The binder covers a patch on a MazF family transcriptional regulator from Polyporales, made up mainly of one face of a helix and a neighbouring loop. It is a nanobody of 117 residues.

Target sequence: MSAPLALNHDENVYLTVTITSSSPFAVNPAALVVHPSLTHLGMVGQLRDVQLLSVPRESWPRLQGEVLSALNALDGVRRVDVQDPPRMRAKRGGDEL

Starting binder sequence: EVQLVESGGGLVQPGGSLRLSCVGSGRISDLFGMGWYRQAPGQEPEFLARILNNGFTFYADSVKGRFTISRDLAKSTVYLQMDYLKPEDTAVYYCNALRSDSAEEAWGQGTQVTVSS

Folding the sequences together gives this model.
Amino acid sequence: MSAPLALNHDENVYLTVTITSSSPFAVNPAALVVHPSLTHLGMVGQLRDVQLLSVPRESWPRLQGEVLSALNALDGVRRVDVQDPPRMRAKRGGDEL
Amino acid sequence: EVQLVESGGGLVQPGGSLRLSCVGSGRISDLFGMGWYRQAPGQEPEFLARILNNGFTFYADSVKGRFTISRDLAKSTVYLQMDYLKPEDTAVYYCNALRSDSAEEAWGQGTQVTVSS
């Protein structure tokens, strides 16, 4: 019996980083760690073009702008997606009760 | 253990330019990089730009193309060239340093930039 990688959203914010297959990150994805708050966790599934990173949740409100800026500035990064679970939101007017 | 001193803030008209300087001293050999944040009253601090120890630079989208970060390694100094300034750039600008192995930060005292007619 094997278990999938368990994510702890209480402690971390997770990011998926999509890279081009020709980039140096395809061979050395640890090079995506361009901020000391980032931890590289490995591939998403069997595809080398999507890498999983984490940032401590306690730090995220202050660091998200910087971390996203750093990752998106890397040559060979196509997109960065935040894998944050939905937060509770106040309802907005009208018939959506 | 790392000390940062900003300078170069002031009053400037819209469309003008300023160059901020940040001189680092103390235990600076183990820094991951140095950069700039700003904070306007009632707002959260906003990341602007960073230059890593290896020379890699990156910017917040809000300032990309208008602000340029650079450094003089011999003087242990990082610069923020700010061009085409707008009233919404009015804030206290802070220099920030990150350490390599802990995300530990050092902050300067801040320098006021005011963009107003």

Residues are numbered sequentially along each chain, without an antibody numbering scheme. All structures and binding outcomes here are computed predictions, with no measurements behind them.

At the start, binder F32 and L98 lie against the target loop at V34 to P36, while binder F47, F56 and F58 follow the helix from G65 to L74, just beyond its end. Binder Y37 and R50 meet target E66, and binder E105 pairs with target R62. Each mutant is built on and compared with the working design, the best binder so far.

Problem: Is the F32->L/S100->W mutant predicted to be worse at binding the target than the starting design?

Solution: Yes, far worse. In CDR1, F32 rests against target V34, H35 and P36, while S100 in CDR3 only grazes P36. The mutant cannot be placed reliably on the target. Losing the aromatic ring, adding a bulky tryptophan, or both could be responsible, and neither mutation is kept.

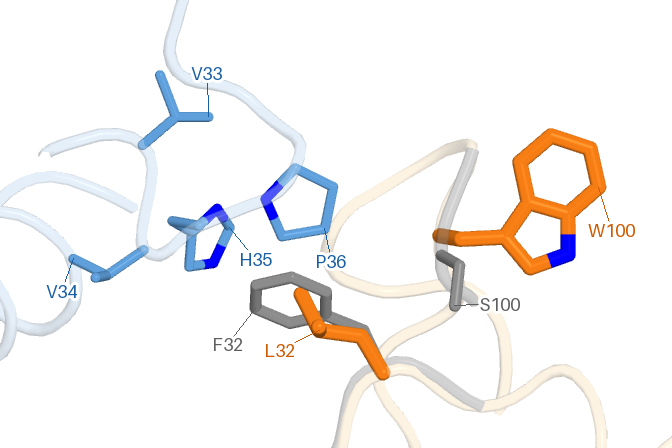
F32->L/S100->W is overlaid on the earlier pose, with old side chains gray, new ones orange and target V33 to P36 blue. These views use one predicted model apiece and draw its polar contacts as dashes; the description keeps to bonds found in a majority of the models.

Problem: Is L98->G likely to be harmful to binding?

Solution: Yes, it is predicted to be very harmful. L98 in CDR3 covers target H35 and P36, and with glycine no dependable binding pose emerges. Removing the side chain probably leaves a gap against these two rings and may loosen CDR3. Leucine stays.

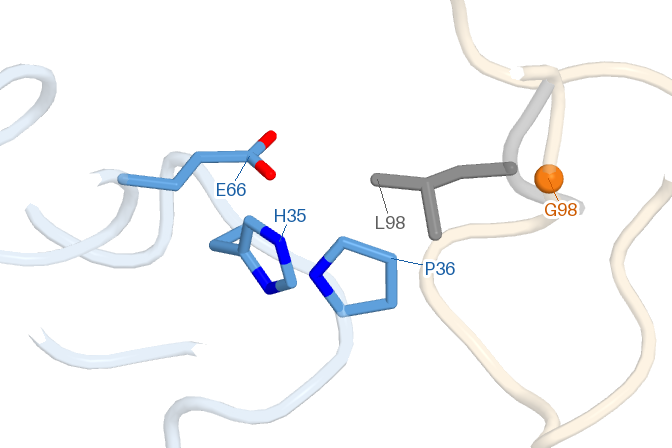
L98->G is overlaid on the earlier pose near target H35, P36 and E66.

Problem: Is this a worse binder after F32->W/A103->T than the working design is?

Solution: No, it is predicted to bind better. W32 keeps the packing against target V34, H35 and P36 and adds a hydrogen bond to the V34 backbone, something a phenylalanine ring cannot offer. In CDR3, A103 skims target P36 and S37, whereas T103 makes no lasting contact. Binder Y59 loses its backbone hydrogen bond to target S69. The contacts point to W32, although the two mutations are not separated here. Both enter the working design.

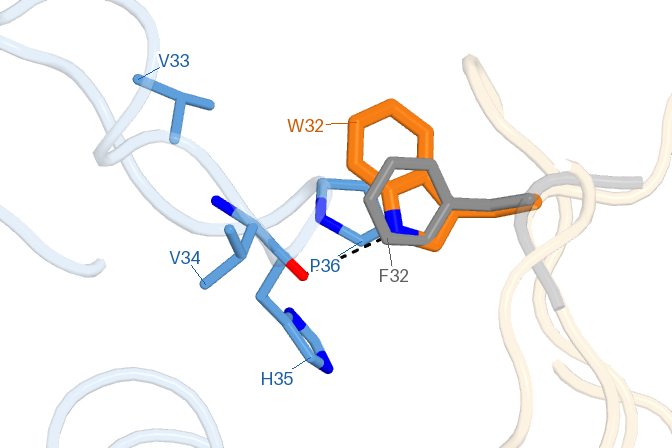
F32->W is shown beside target V33, V34, H35 and P36.

Problem: Is the R50->W/F56->V mutant worse at binding the target than the working design?

Solution: Yes, it is modelled as far worse. In CDR2, R50 forms a salt bridge with target E66, and F56 lies on target A73 and L74. Tryptophan has no positive charge and valine has less reach, so either could explain why the mutant finds no convincing pose. It is set aside.

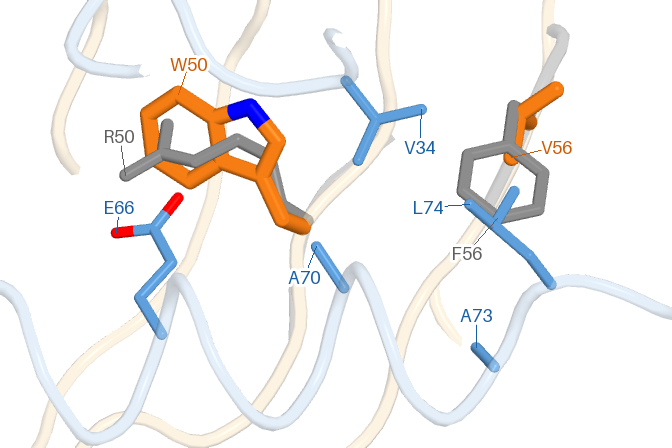
R50->W/F56->V is overlaid on the earlier pose near target E66, A73 and L74.

Problem: Is F58->L likely to harm binding?

Solution: Yes, severe harm is predicted. F58 in CDR2 lies along target E66, S69 and A70, and the leucine mutant has no trustworthy placement. A flat ring probably covers this stretch of helix, with its small serine and alanine, better than a branched side chain does. The mutation is dropped.

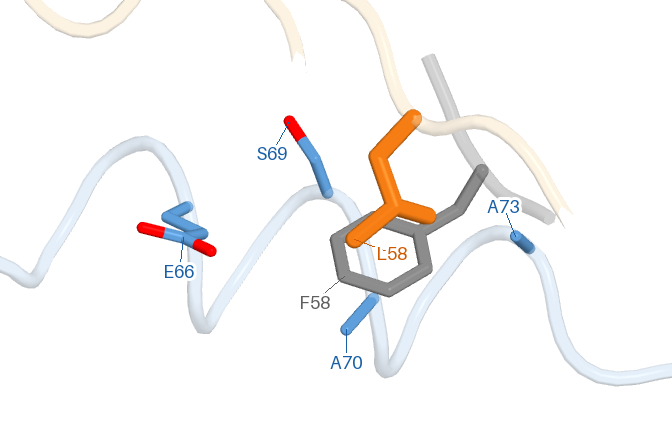
F58->L is shown beside target E66, S69, A70 and A73.

Problem: Is this a worse binder after F58->Y?

Solution: No, it is predicted to bind far better. Y58 preserves the ring contacts with target E66, S69 and A70 and gains a hydrogen bond to E66. The added hydroxyl is the only change and is a good partner for a carboxylate, so this bond is the likely source of the gain. Y58 is carried forward.

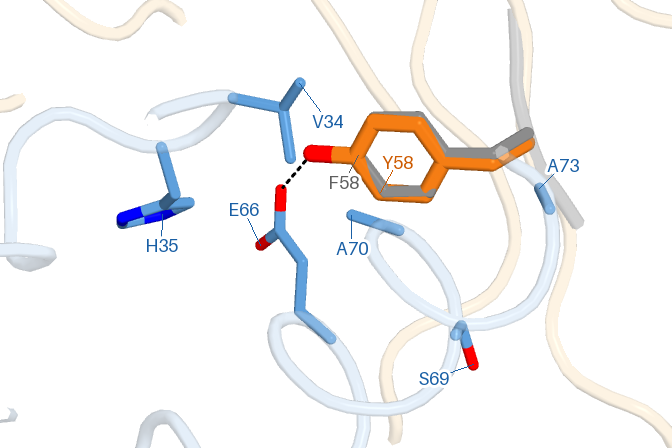
F58->Y is shown with target residues including E66, S69 and A70.

Problem: Is the W32->L mutant worse at binding than the working design?

Solution: Yes, its computed binding is far worse. In the working design, W32 spans target V33 to P36 and hydrogen-bonds to the V34 backbone. With leucine the pose becomes uncertain. This single mutation suggests that the loop needs a broad aromatic face, beyond mere hydrophobicity. W32 stays.

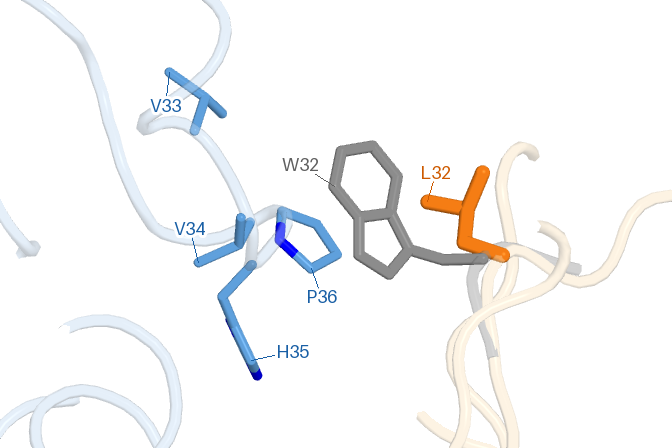
W32->L is overlaid on the earlier pose beside target V33 to P36.

Problem: Is T57->V/S102->I likely to be harmful to binding?

Solution: No, it is predicted to be beneficial. Binder position 57 in CDR2 only brushes target A73 with either residue. In CDR3, S102 contacts target P36, and the larger, nonpolar I102 reaches S37 as well. Elsewhere, binder F56 gains contact with target V34, while W32 loses its hydrogen bond to that residue. Fuller coverage of the loop may explain the gain, but neither mutation is tested alone. Both join the working design.

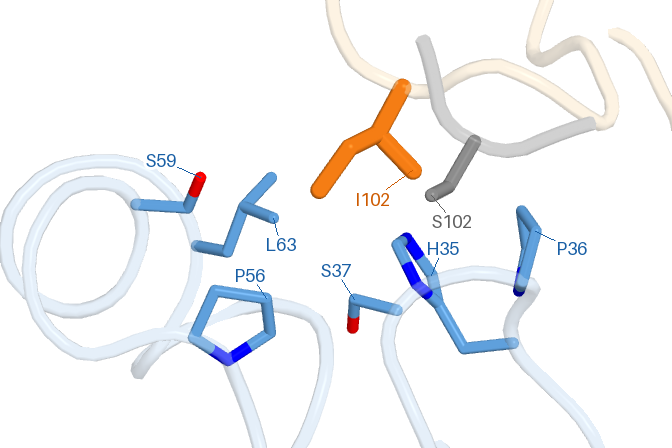
S102->I is shown with target residues including H35, P36 and S37.

Problem: Is this a worse binder after W32->F/Y59->N than the working design is?

Solution: Yes, it is expected to bind worse. F32 touches the same target residues as W32, namely V34, H35 and P36, and binder position 59 in CDR2 hardly meets target S69 before or after. The contacts do not explain the decline. Neither mutation is kept.

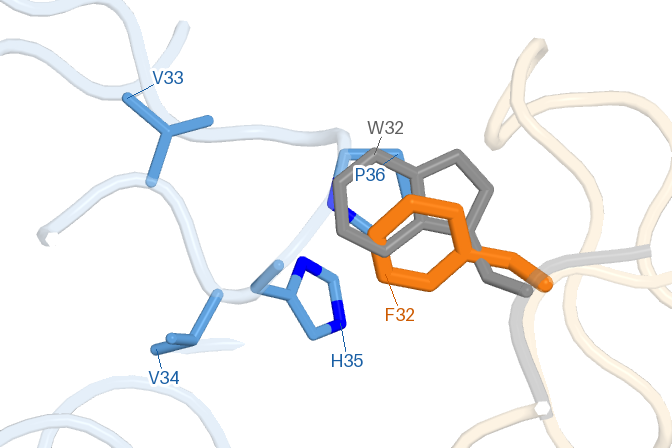
W32->F is shown beside target V33 to P36.

Problem: Is the R50->P/R99->E mutant worse at binding the target?

Solution: Yes, it is predicted to be far worse. R50 pairs with target E66, whereas R99 in CDR3 only skims target P36. The mutant has no reliable pose. Proline cannot make the salt bridge and may distort the backbone, though the charge reversal at 99 could also contribute. Both arginines remain.

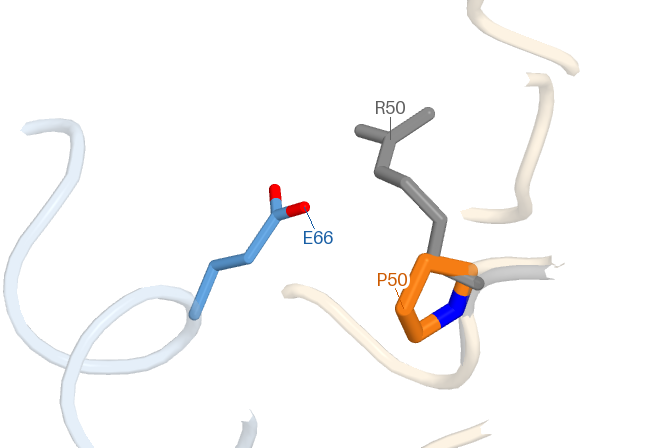
R50->P is overlaid on the earlier pose beside target E66.

Problem: Is L52->H/F56->Y likely to harm binding?

Solution: No, it is predicted to be about neutral. L52 in CDR2 scarcely reaches target V34, while H52 packs against it and hydrogen-bonds to its backbone. Y56 retains contact with target V34 and L74, gives up the packing on A73, and hydrogen-bonds to the backbone of A70 and L74. The cost of taking polar groups out of water may offset the new bonds. The working design is unchanged.

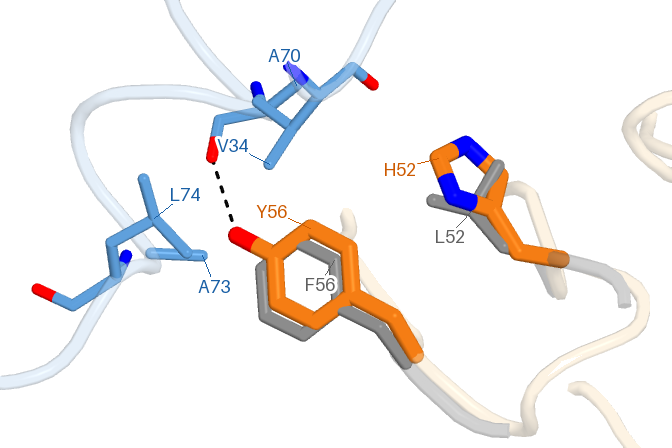
L52->H/F56->Y is shown beside target V34, A70, A73 and L74.

Problem: Is this a worse binder after Y58->L/E105->Y?

Solution: Yes, it is modelled to bind far worse. Leucine lacks the ring and hydroxyl that Y58 sets against the target helix at E66, and tyrosine lacks the charge that pairs E105 in CDR3 with target R62. No credible pose is found, and the mutant is discarded. Leucine at 58 is already damaging alone, so the share of E105->Y is unclear.

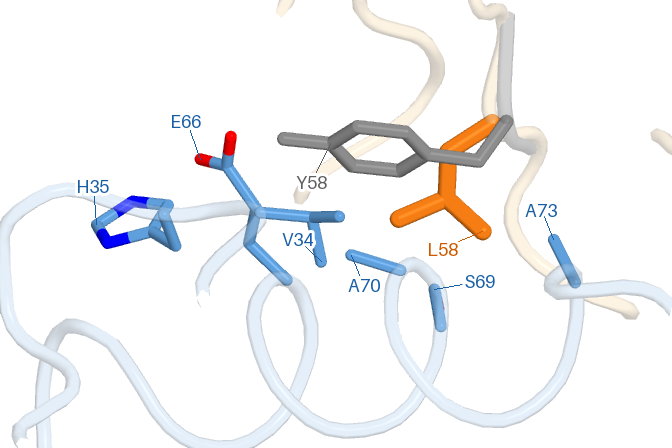
Y58->L is overlaid on the earlier pose near target E66, S69 and A70.

Problem: Is the I102->L/E105->D mutant worse at binding than the working design?

Solution: Yes, its predicted binding is worse. L102 still lies on target P36 and S37, D105 still pairs with target R62, and binder W32 even regains its hydrogen bond to the target V34 backbone. Altered branching or the shorter acid might fit less well, but the contacts reveal no cause. I102 and E105 stay.

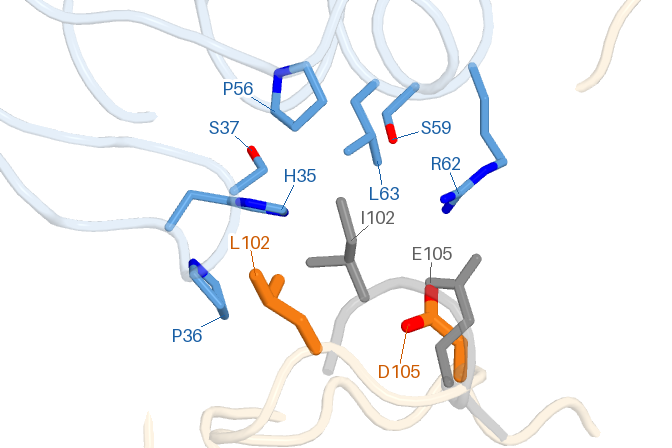
I102->L/E105->D is shown with target residues including P36, S37 and R62.

Problem: Is R50->K/F56->W likely to be harmful to binding?

Solution: Yes, it is expected to be very harmful. The mutant cannot be positioned with confidence. Lysine keeps the charge of R50 but lacks its flat, forked end for engaging target E66. Tryptophan may be too large for the place F56 occupies on target V34, A73 and L74. Either could be responsible, and both are dropped.

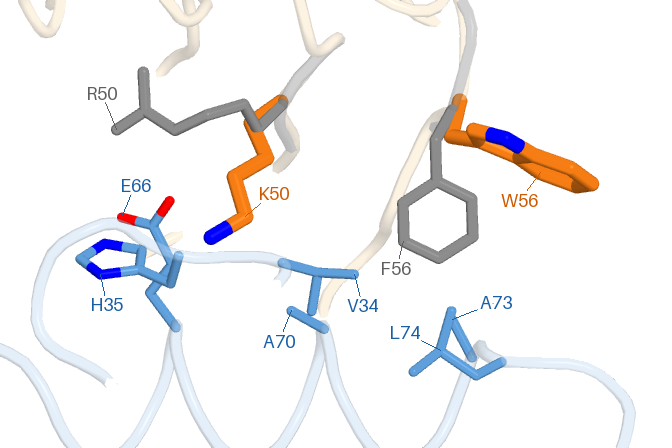
R50->K/F56->W is overlaid on the earlier pose near target V34, E66, A73 and L74.

Problem: Is this a worse binder after L98->E/E105->D?

Solution: Yes, it is predicted to bind far worse. A charge replaces the leucine covering target H35 and P36, the acid facing target R62 shortens, and no dependable pose remains. Since D105 can hold its salt bridge in the I102->L/E105->D mutant, E98 is the likelier main cause, though it is not isolated. The working design stands.

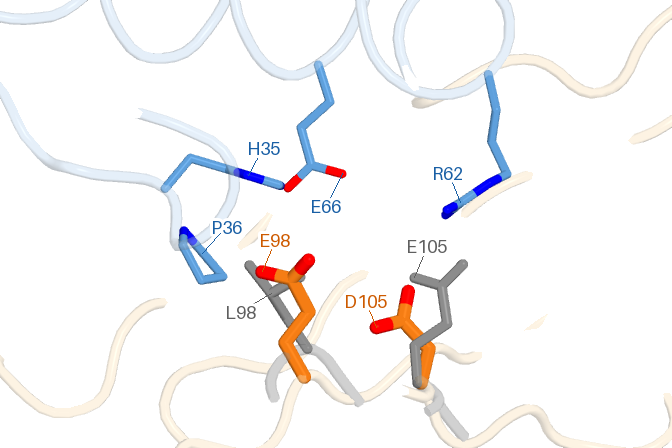
L98->E/E105->D is overlaid on the earlier pose near target H35, P36, R62 and E66.

Problem: Is the Y58->F/R99->S mutant worse at binding the target than the working design?

Solution: Yes, it is computed to be far worse. F58 still covers target E66, S69 and A70 but loses the hydrogen bond to E66, while binder position 99 stays at the fringe of target P36. Binder W32 and F56 also lose their packing against target V34, and F56 against A73. Together with the earlier gain from F58->Y, this suggests that the hydroxyl helps seat the wider interface. Neither mutation is adopted.

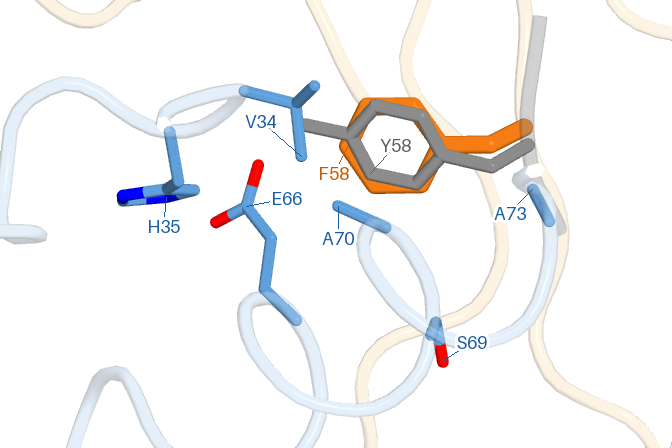
Y58->F is shown with target residues including V34, E66, S69 and A70.

Problem: Is R99->K likely to harm binding?

Solution: No, it is predicted to be about neutral. Both side chains are positive and only graze target P36, so the interface probably changes little. The working design retains R99.

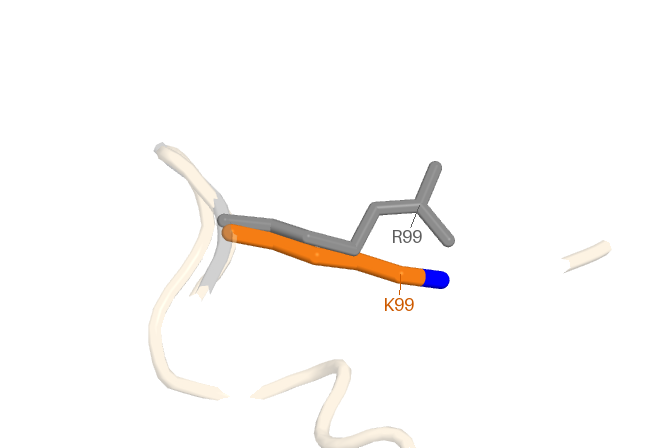
R99->K is shown with no target residue close enough to be drawn.

Problem: Is this a worse binder after L52->S/F56->L than the working design is?

Solution: Yes, it is expected to bind far worse. S52 loses the faint contact of L52 with target V34, and L56 keeps V34 but no longer covers target A73 and L74. Binder F47 gains contact with target G65, and I102 with target L63, apparently without compensating. Uncovering the end of the helix is a plausible cause, although S52 may contribute. The mutant is set aside.

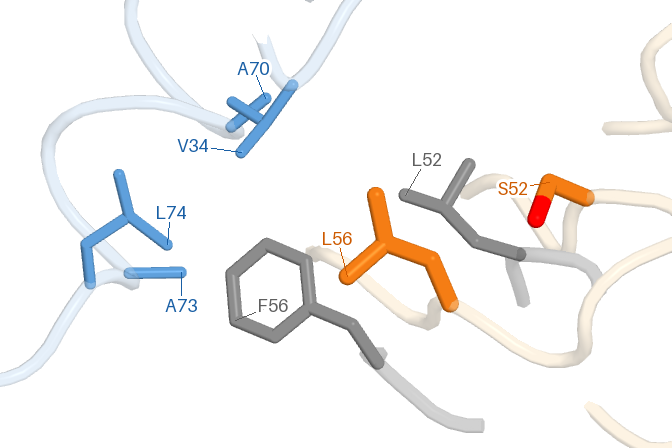
L52->S/F56->L is shown beside target V34, A70, A73 and L74.

The best design overall carries F32->W/T57->V/F58->Y/S102->I/A103->T. It is predicted to bind far better than the starting design, and its interface is modelled with confidence.

Final binder sequence: EVQLVESGGGLVQPGGSLRLSCVGSGRISDLWGMGWYRQAPGQEPEFLARILNNGFVYYADSVKGRFTISRDLAKSTVYLQMDYLKPEDTAVYYCNALRSDITEEAWGQGTQVTVSS

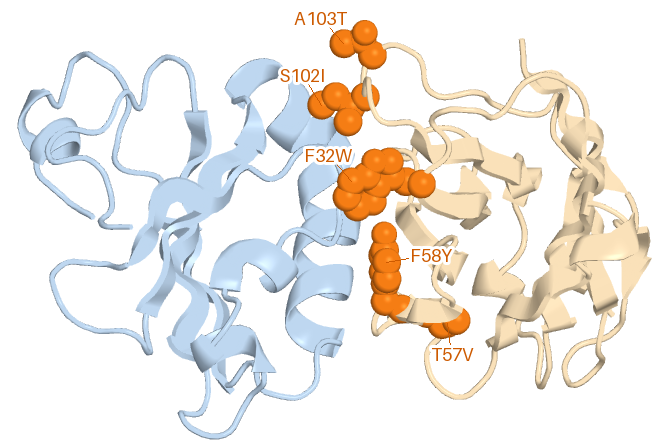
The final complex shows the target in pale blue and the binder in pale orange, with side chains that differ from the start as orange spheres.

On the target helix, the predictions favor a binder that surrounds E66 with polar partners: a salt bridge from R50 and hydrogen bonds from Y37 and Y58. Tyrosine at 58 has the clearest support, since both its ring and its hydroxyl appear to matter. Binder position 56 suits phenylalanine near target A73 and L74, with tyrosine tolerated alongside H52. Binder E105 supplies an acid for target R62, although it, like R50 and F56, is only ever changed together with another residue. Framework Y37 and F47 contact the helix but are never varied.

On the target loop from V34 to S37, the predictions favor broad nonpolar cover: an aromatic at binder position 32, preferably tryptophan, leucine at 98 and probably isoleucine at 102. They disfavor leucine in place of the interface rings, glycine or an acid at 98, and every tested combination that replaces R50. Additional hydrogen bonds do not guarantee better predicted binding, and the one with the clearest benefit comes with the existing ring packing intact.